# Shaping a minibinder for an Algoriphagus receiver domain

The target is a response regulator receiver domain-containing protein from Algoriphagus, possibly just one domain of it: MSDTKKILVGEDSSVIINLTKSVLAFENYQMKAARNGKQVLDMLDKEDFDLILMDISMPVMDGALCTQEIRKLEDEKKSKIPIIAISGNVHNYTMDELRKFGFDDFIQKPLDFDKVLATVKKHLN

The starting design is a helical minibinder of 84 residues: QDAMERAFRLAEEVLEALMKSDDPDEAAEKYQDFERRFDELMEEDEDEGDDDKEEFEEFREEIRRFFQMAARRLRRRKRERERQ

The site covers the target's helical surface between Ser14 and Glu27, along with a loop from Lys109 to Asp112 and the helix that follows. Nobody has measured binding here, so every structure and outcome is a computer prediction.

The starting design has no reliable placement on the target. Each variant is built from the working design, the best so far, and compared with it. All mutations are in the binder.

## The binder's first and third helices

What does L15M do in helix 1? It is predicted to make little difference. Methionine is a more flexible hydrophobic residue than leucine, but neither version settles into a definite pose, and Leu15 stays.

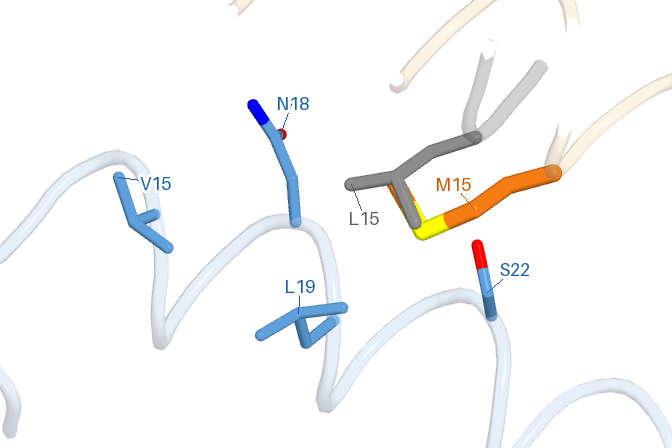
L15M near the target's Val15, Asn18, Leu19 and Ser22, with the old side chain gray, the new one orange and target residues blue. Only one of the repeated predictions is pictured each time, with dashes for its possible hydrogen bonds; only those that persist from model to model count as bonds in the text.

How about E62K with F66Y, both in helix 3? This variant is predicted to bind worse. One mutation reverses a charge and the other adds a hydroxyl to a ring. Without a trustworthy pose, contacts cannot explain the loss.

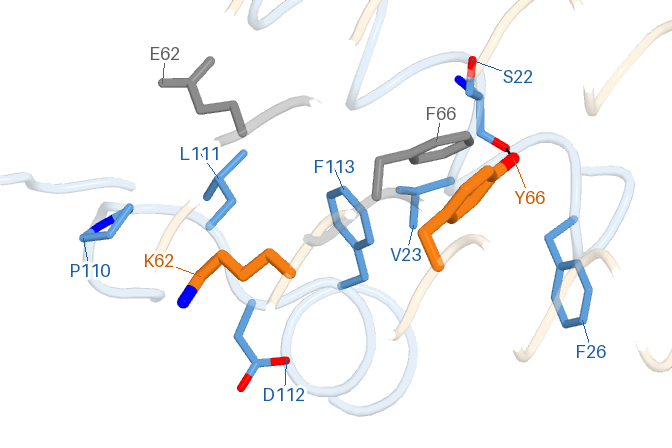
E62K and F66Y with the target's Ser22, Val23, Phe26 and Pro110 to Phe113.

What happens with F59Y and R77V, also in helix 3? The pair is predicted to be harmless, though no better. The binder gains a hydroxyl and loses a positive charge, its placement remains uncertain, and neither mutation is kept.

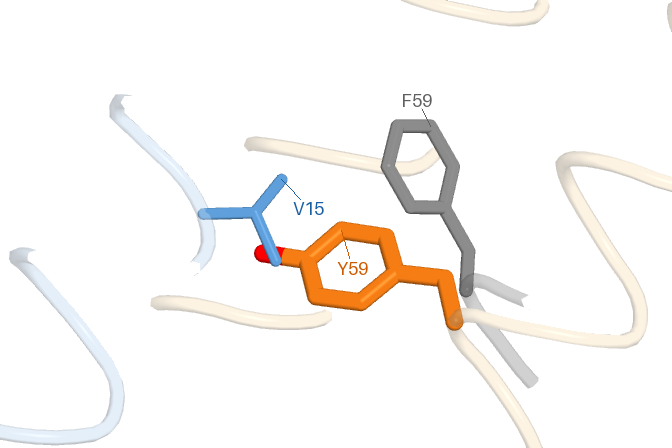
F59Y beside the target's Val15.

## Helix 3 and its partners in helix 1

And F66L together with R72L? Predicted binding gets worse. Leucine keeps position 66 hydrophobic without a ring and removes the charge at 72, but there is no dependable interface on which to separate these effects.

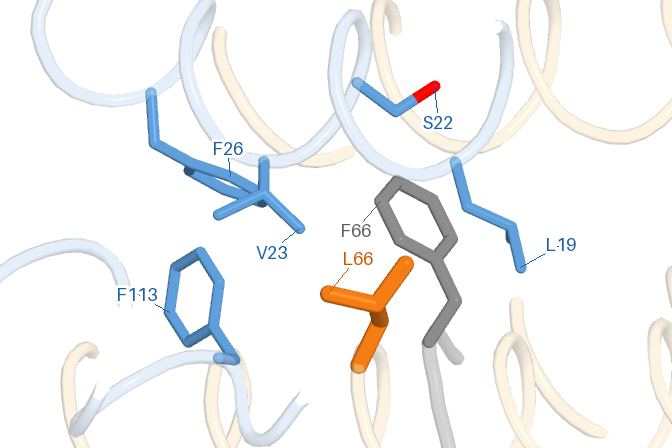
F66L among the target's Leu19, Ser22, Val23, Phe26 and Phe113.

What comes of F66E with R73T? The combination is predicted to be harmful. An acid replaces the ring, and a short, branched residue replaces arginine. Both are less inclined to pack over a broad surface, though no reliable contacts support that explanation.

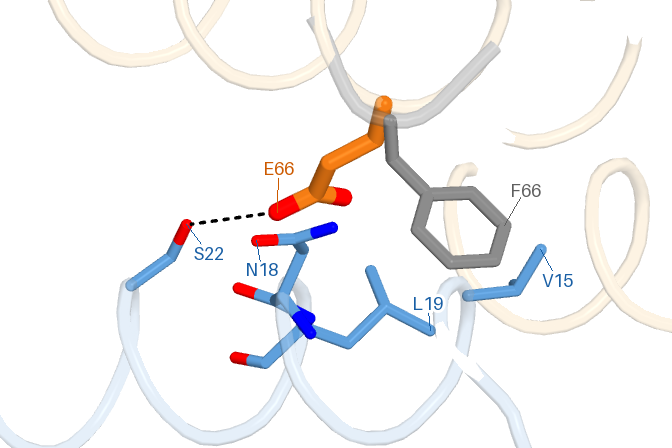
F66E near the target's Val15, Asn18, Leu19 and Ser22, with the old binder laid onto the new pose.

How do R65H and R72Y fare? They are predicted to bind worse as a pair. Two flexible, positive side chains become rings, and the binder still finds no clear position.

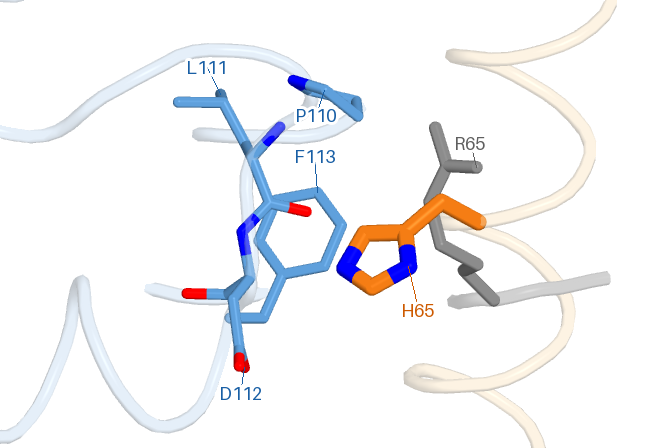
R65H beside the target's Pro110, Leu111, Asp112 and Phe113.

What about E12Q in helix 1 with R72E? The prediction is for worse binding. The first removes a negative charge and the second turns a positive one negative. The pose is too uncertain to show which matters.

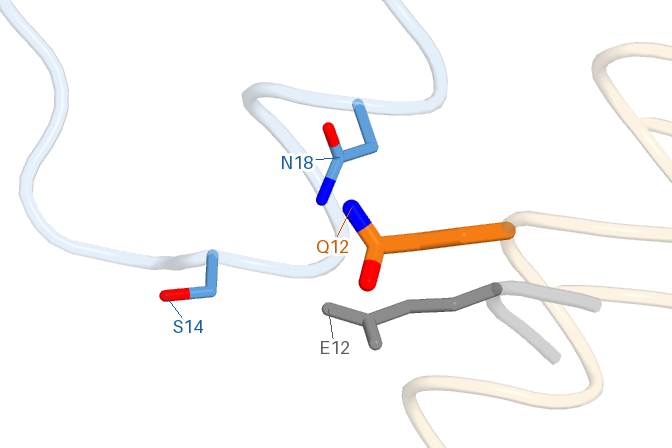
E12Q near the target's Ser14 and Asn18.

What does R65Y do alone? It is predicted to be harmful. This single mutation shows that arginine is preferred to tyrosine here, although no settled contacts say why.

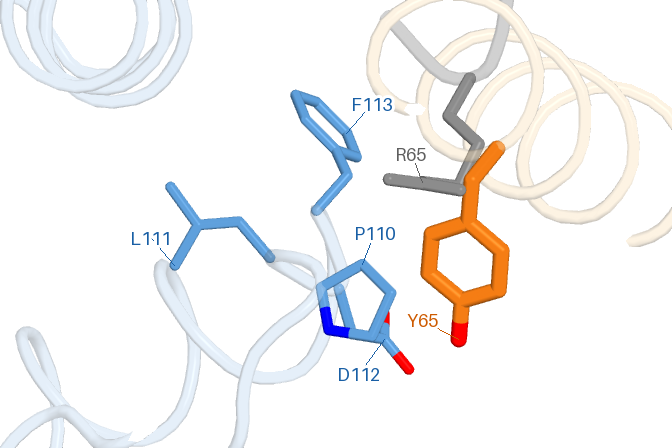
R65Y beside the target's Pro110, Leu111, Asp112 and Phe113.

How does M19Q in helix 1 combine with R72Y? The variant is predicted to bind worse, and its placement stays unresolved. Glutamine is a polar substitute of roughly methionine's length. Since Arg72 has only changed alongside other residues, its own share of these losses is unknown.

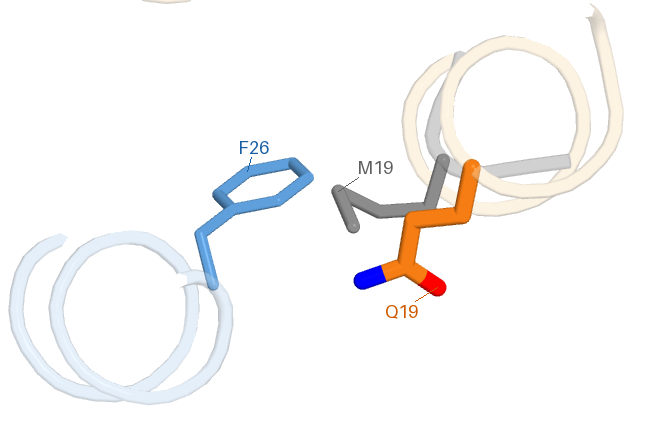
M19Q near the target's Phe26, with the old binder laid onto the new pose.

And F66H by itself? This mutation is predicted to be harmful. Histidine keeps a ring, but a smaller, more polar one. The pose remains doubtful, yet the result suggests that the binder benefits from a large nonpolar side chain here. The starting sequence is still the working design.

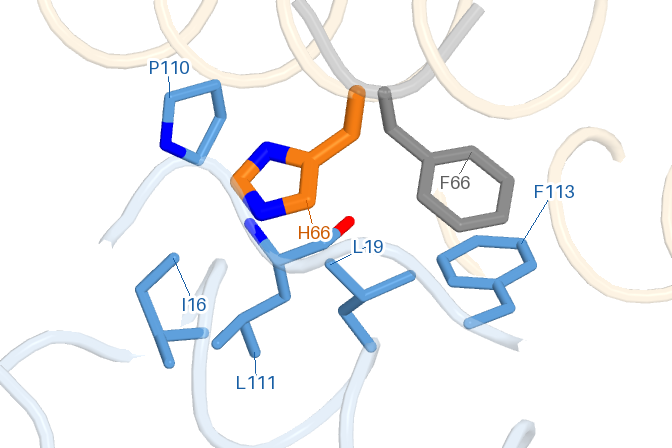
F66H among the target's Ile16, Leu19, Pro110, Leu111 and Phe113, with the old binder laid onto the new pose.

## Along both binder helices

What follows from F8H in helix 1 and A70T in helix 3? The pair is predicted to be helpful, and the binder now takes a well-defined pose. Its His8 rests against the target's Val15, while its Thr70 only grazes the target's Phe26.

Histidine may suit the edge of an interface by offering a flat packing face while tolerating water. Either mutation could be responsible, however, and both enter the working design.

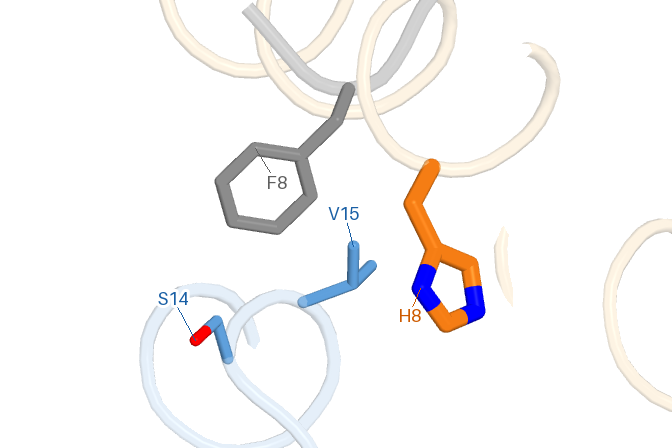
F8H beside the target's Ser14 and Val15.

How does F59Y fare alone in this background? It is predicted to bind worse, although it was neutral earlier alongside R77V. Both rings lie against the target's Val15, but other contacts shift. The binder's Glu62, Arg65 and Phe66 pick up the target's Leu19, Pro110 and Phe26, respectively. Meanwhile, the binder's Ala11 leaves Val15, and its Glu58 and Glu61 leave Pro110.

The hydroxyl may disturb a fit that the earlier design had not yet found. Phe59 stays.

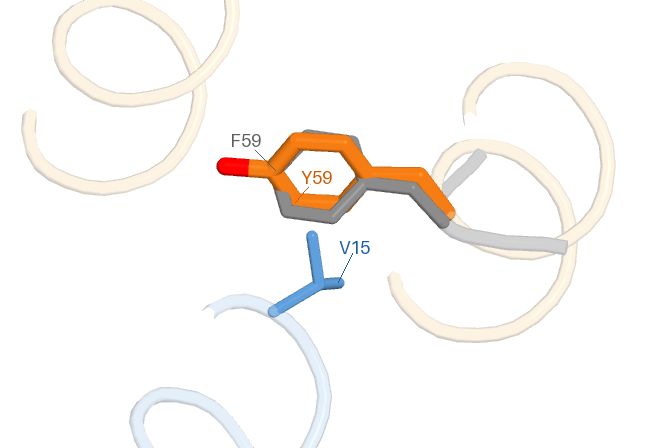
F59Y beside the target's Val15, with the old binder laid onto the new pose.

What about M19L with R73M? Together they are predicted to be harmful. Binder position 19 still touches the target's Ser22, position 73 still leans on the target's Phe26, and the binder's Glu58 gains a contact with the target's Lys109. These contacts do not account for the loss, and both mutations are dropped.

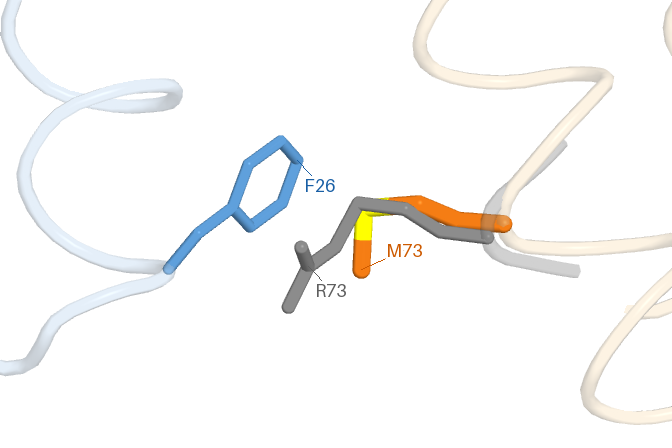
R73M beside the target's Phe26.

What do L15I and F56Y do together? This variant is predicted to bind better and becomes the working design. The binder's Ile15 meets the target's Leu19, as Leu15 did, while position 56 in helix 3 makes no lasting target contact with either ring.

The binder's Met19 now also reaches the target's Phe26. Isoleucine branches closer to the backbone than leucine and may adjust how helix 1 sits, but an indirect contribution from Tyr56 is possible too.

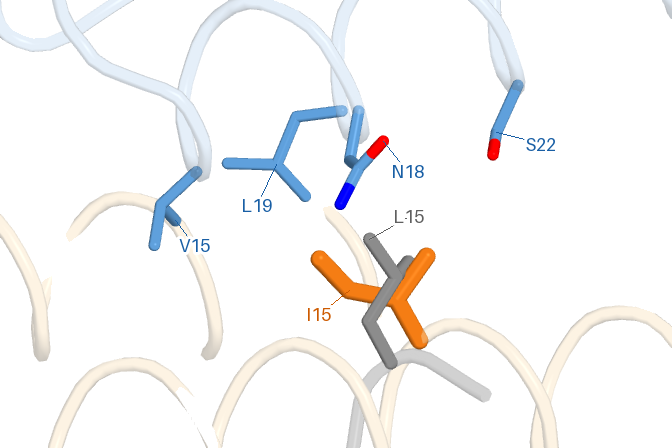
L15I among the target's Val15, Asn18, Leu19 and Ser22.

How does the design respond to M19Q with F66A? It is predicted to bind far worse, and the pose becomes unreliable. Beforehand, the binder's Met19 covers the target's Ser22 and Phe26, and its Phe66 nestles among the target's Leu19, Ser22, Val23 and Phe113.

Alanine cannot fill that largely hydrophobic space, and glutamine brings a polar group beside it. The damage cannot be divided between them, but it fits the losses in every earlier variant that replaced either residue.

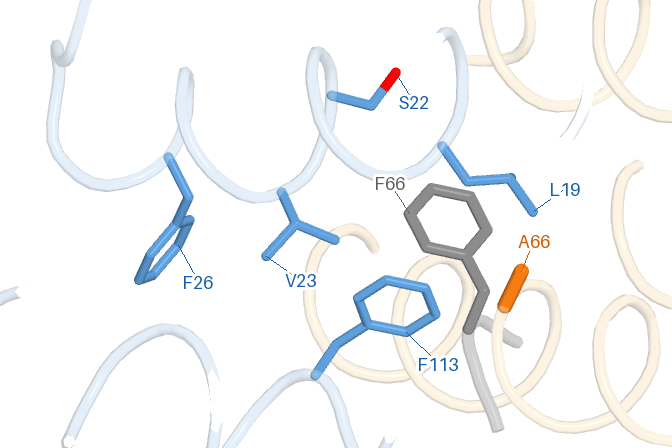
F66A among the target's Leu19, Ser22, Val23, Phe26 and Phe113.

What is the effect of I15E with F59L? The pair is predicted to be very harmful, leaving no dependable pose. In the working design, Ile15 lies on the target's Leu19 and Phe59 on the target's Val15. Burying an acid against leucine is probably costly, whereas the substitutions tolerated at position 15 were hydrophobic. Losing the ring at 59 may add to the cost, and neither mutation is kept.

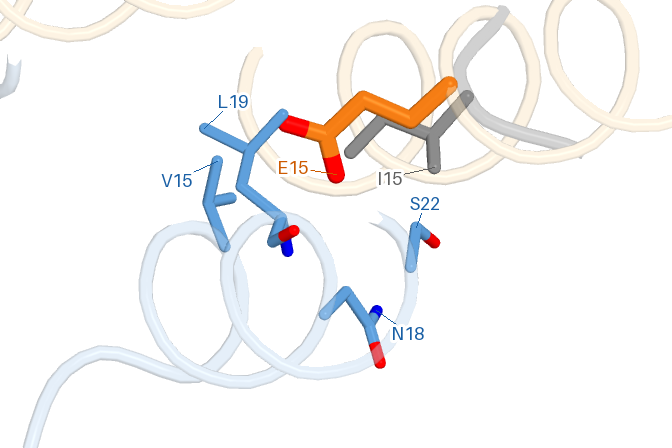
I15E near the target's Val15, Asn18, Leu19 and Ser22, with the variant laid onto the earlier design's pose.

## Binder position 62 and the start of helix 1

What does E62L do? It is predicted to be helpful and joins the working design. The binder's Glu62 touched the target's Pro110 and hydrogen-bonded to the backbone of the target's Leu111. Leucine gives up that bond and sits against the target's Ile16, Leu19 and Leu111.

The binder's Phe66 also reaches the target's Phe26, while its Glu58 and Glu61 let go of Pro110. In such oily surroundings, burying a nonpolar side chain seems worth more than the hydrogen bond.

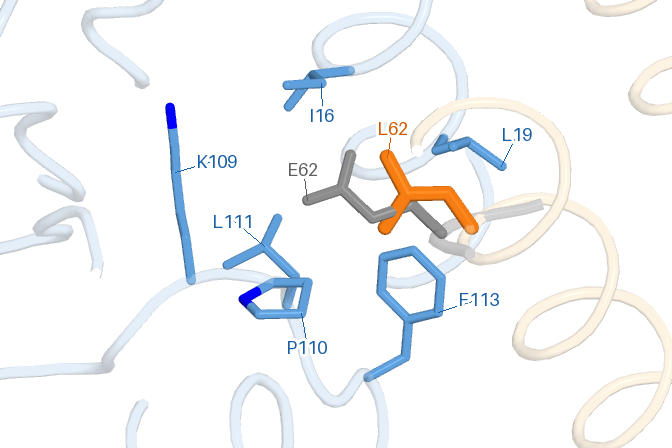
E62L among the target's Ile16, Leu19, Lys109, Pro110, Leu111 and Phe113.

And L62Y at the same position? Tyrosine is predicted to bind worse. It retains leucine's contacts with the target's Ile16, Leu19 and Leu111, adds Pro110, and restores a hydrogen bond to the Leu111 backbone. Extra contacts evidently need not mean a better fit. The ring may be too bulky or its hydroxyl costly to bury, and Leu62 stays.

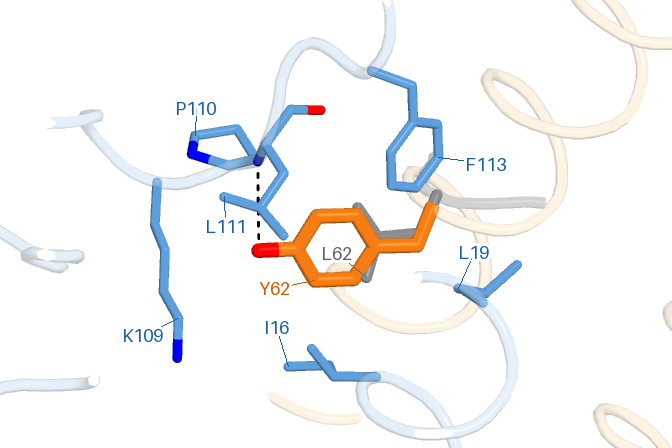
L62Y among the target's Ile16, Leu19, Lys109, Pro110, Leu111 and Phe113.

What about M4K with E12N in helix 1? The variant is predicted to bind better, and both mutations are kept. Binder position 4 has no consistent target contact before or after. Glu12 only brushed the target's Ser14 and Asn18, whereas the binder's Asn12 lies against the target's Val15 and hydrogen-bonds to Asn18.

A short, neutral amide plausibly suits this polar edge, though lysine may also help by replacing a hydrophobic residue outside the interface.

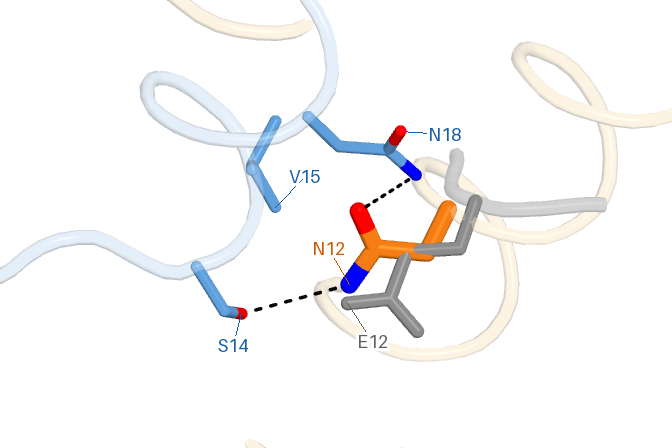
E12N beside the target's Ser14, Val15 and Asn18.

## The whole interface

The best design carries M4K, F8H, E12N, L15I, F56Y, E62L and A70T. It has a well-defined interface and is predicted to bind far better than the start: QDAKERAHRLANEVIEALMKSDDPDEAAEKYQDFERRFDELMEEDEDEGDDDKEEYEEFRELIRRFFQMTARRLRRRKRERERQ

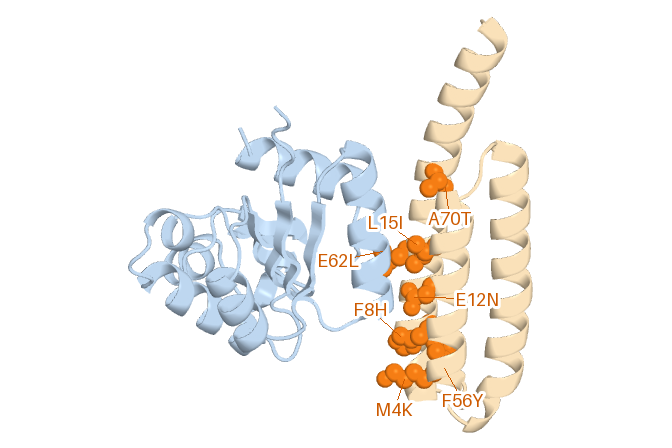
The final complex, with the target pale blue, the binder pale orange and side chains that differ from the start as orange spheres.

The predictions favor a hydrophobic center over the target's Leu19, Val23, Phe26, Leu111 and Phe113. The binder supplies it through phenylalanine at 66 and leucine at 62, the best residues tried at those positions, supported by Ile15, Met19, Ile63 and Met69. Next to this center, the binder's His8, Ala11 and Phe59 cover the target's Val15.

Around the rim, the favored design uses polar side chains with specific partners. Its Asn12 hydrogen-bonds to the target's Asn18, and its Arg65 to the backbone of the target's Pro110 and Leu111. Its Arg72 forms a salt bridge with the target's Asp114, while its Arg73 both rests on the target's Phe26 and bonds to that residue's backbone. Of these rim positions, only 65 was changed alone.

The predictions argue against charge at binder positions 15 and 62, smaller or more polar residues at 66, and replacing Met19 or the rim arginines, although much of that evidence comes from paired mutations. They also disfavor tyrosine in place of Phe59, Leu62 or Arg65. Above all, they favor nonpolar side chains that fit the center, with hydrogen bonds and charges kept at its edge.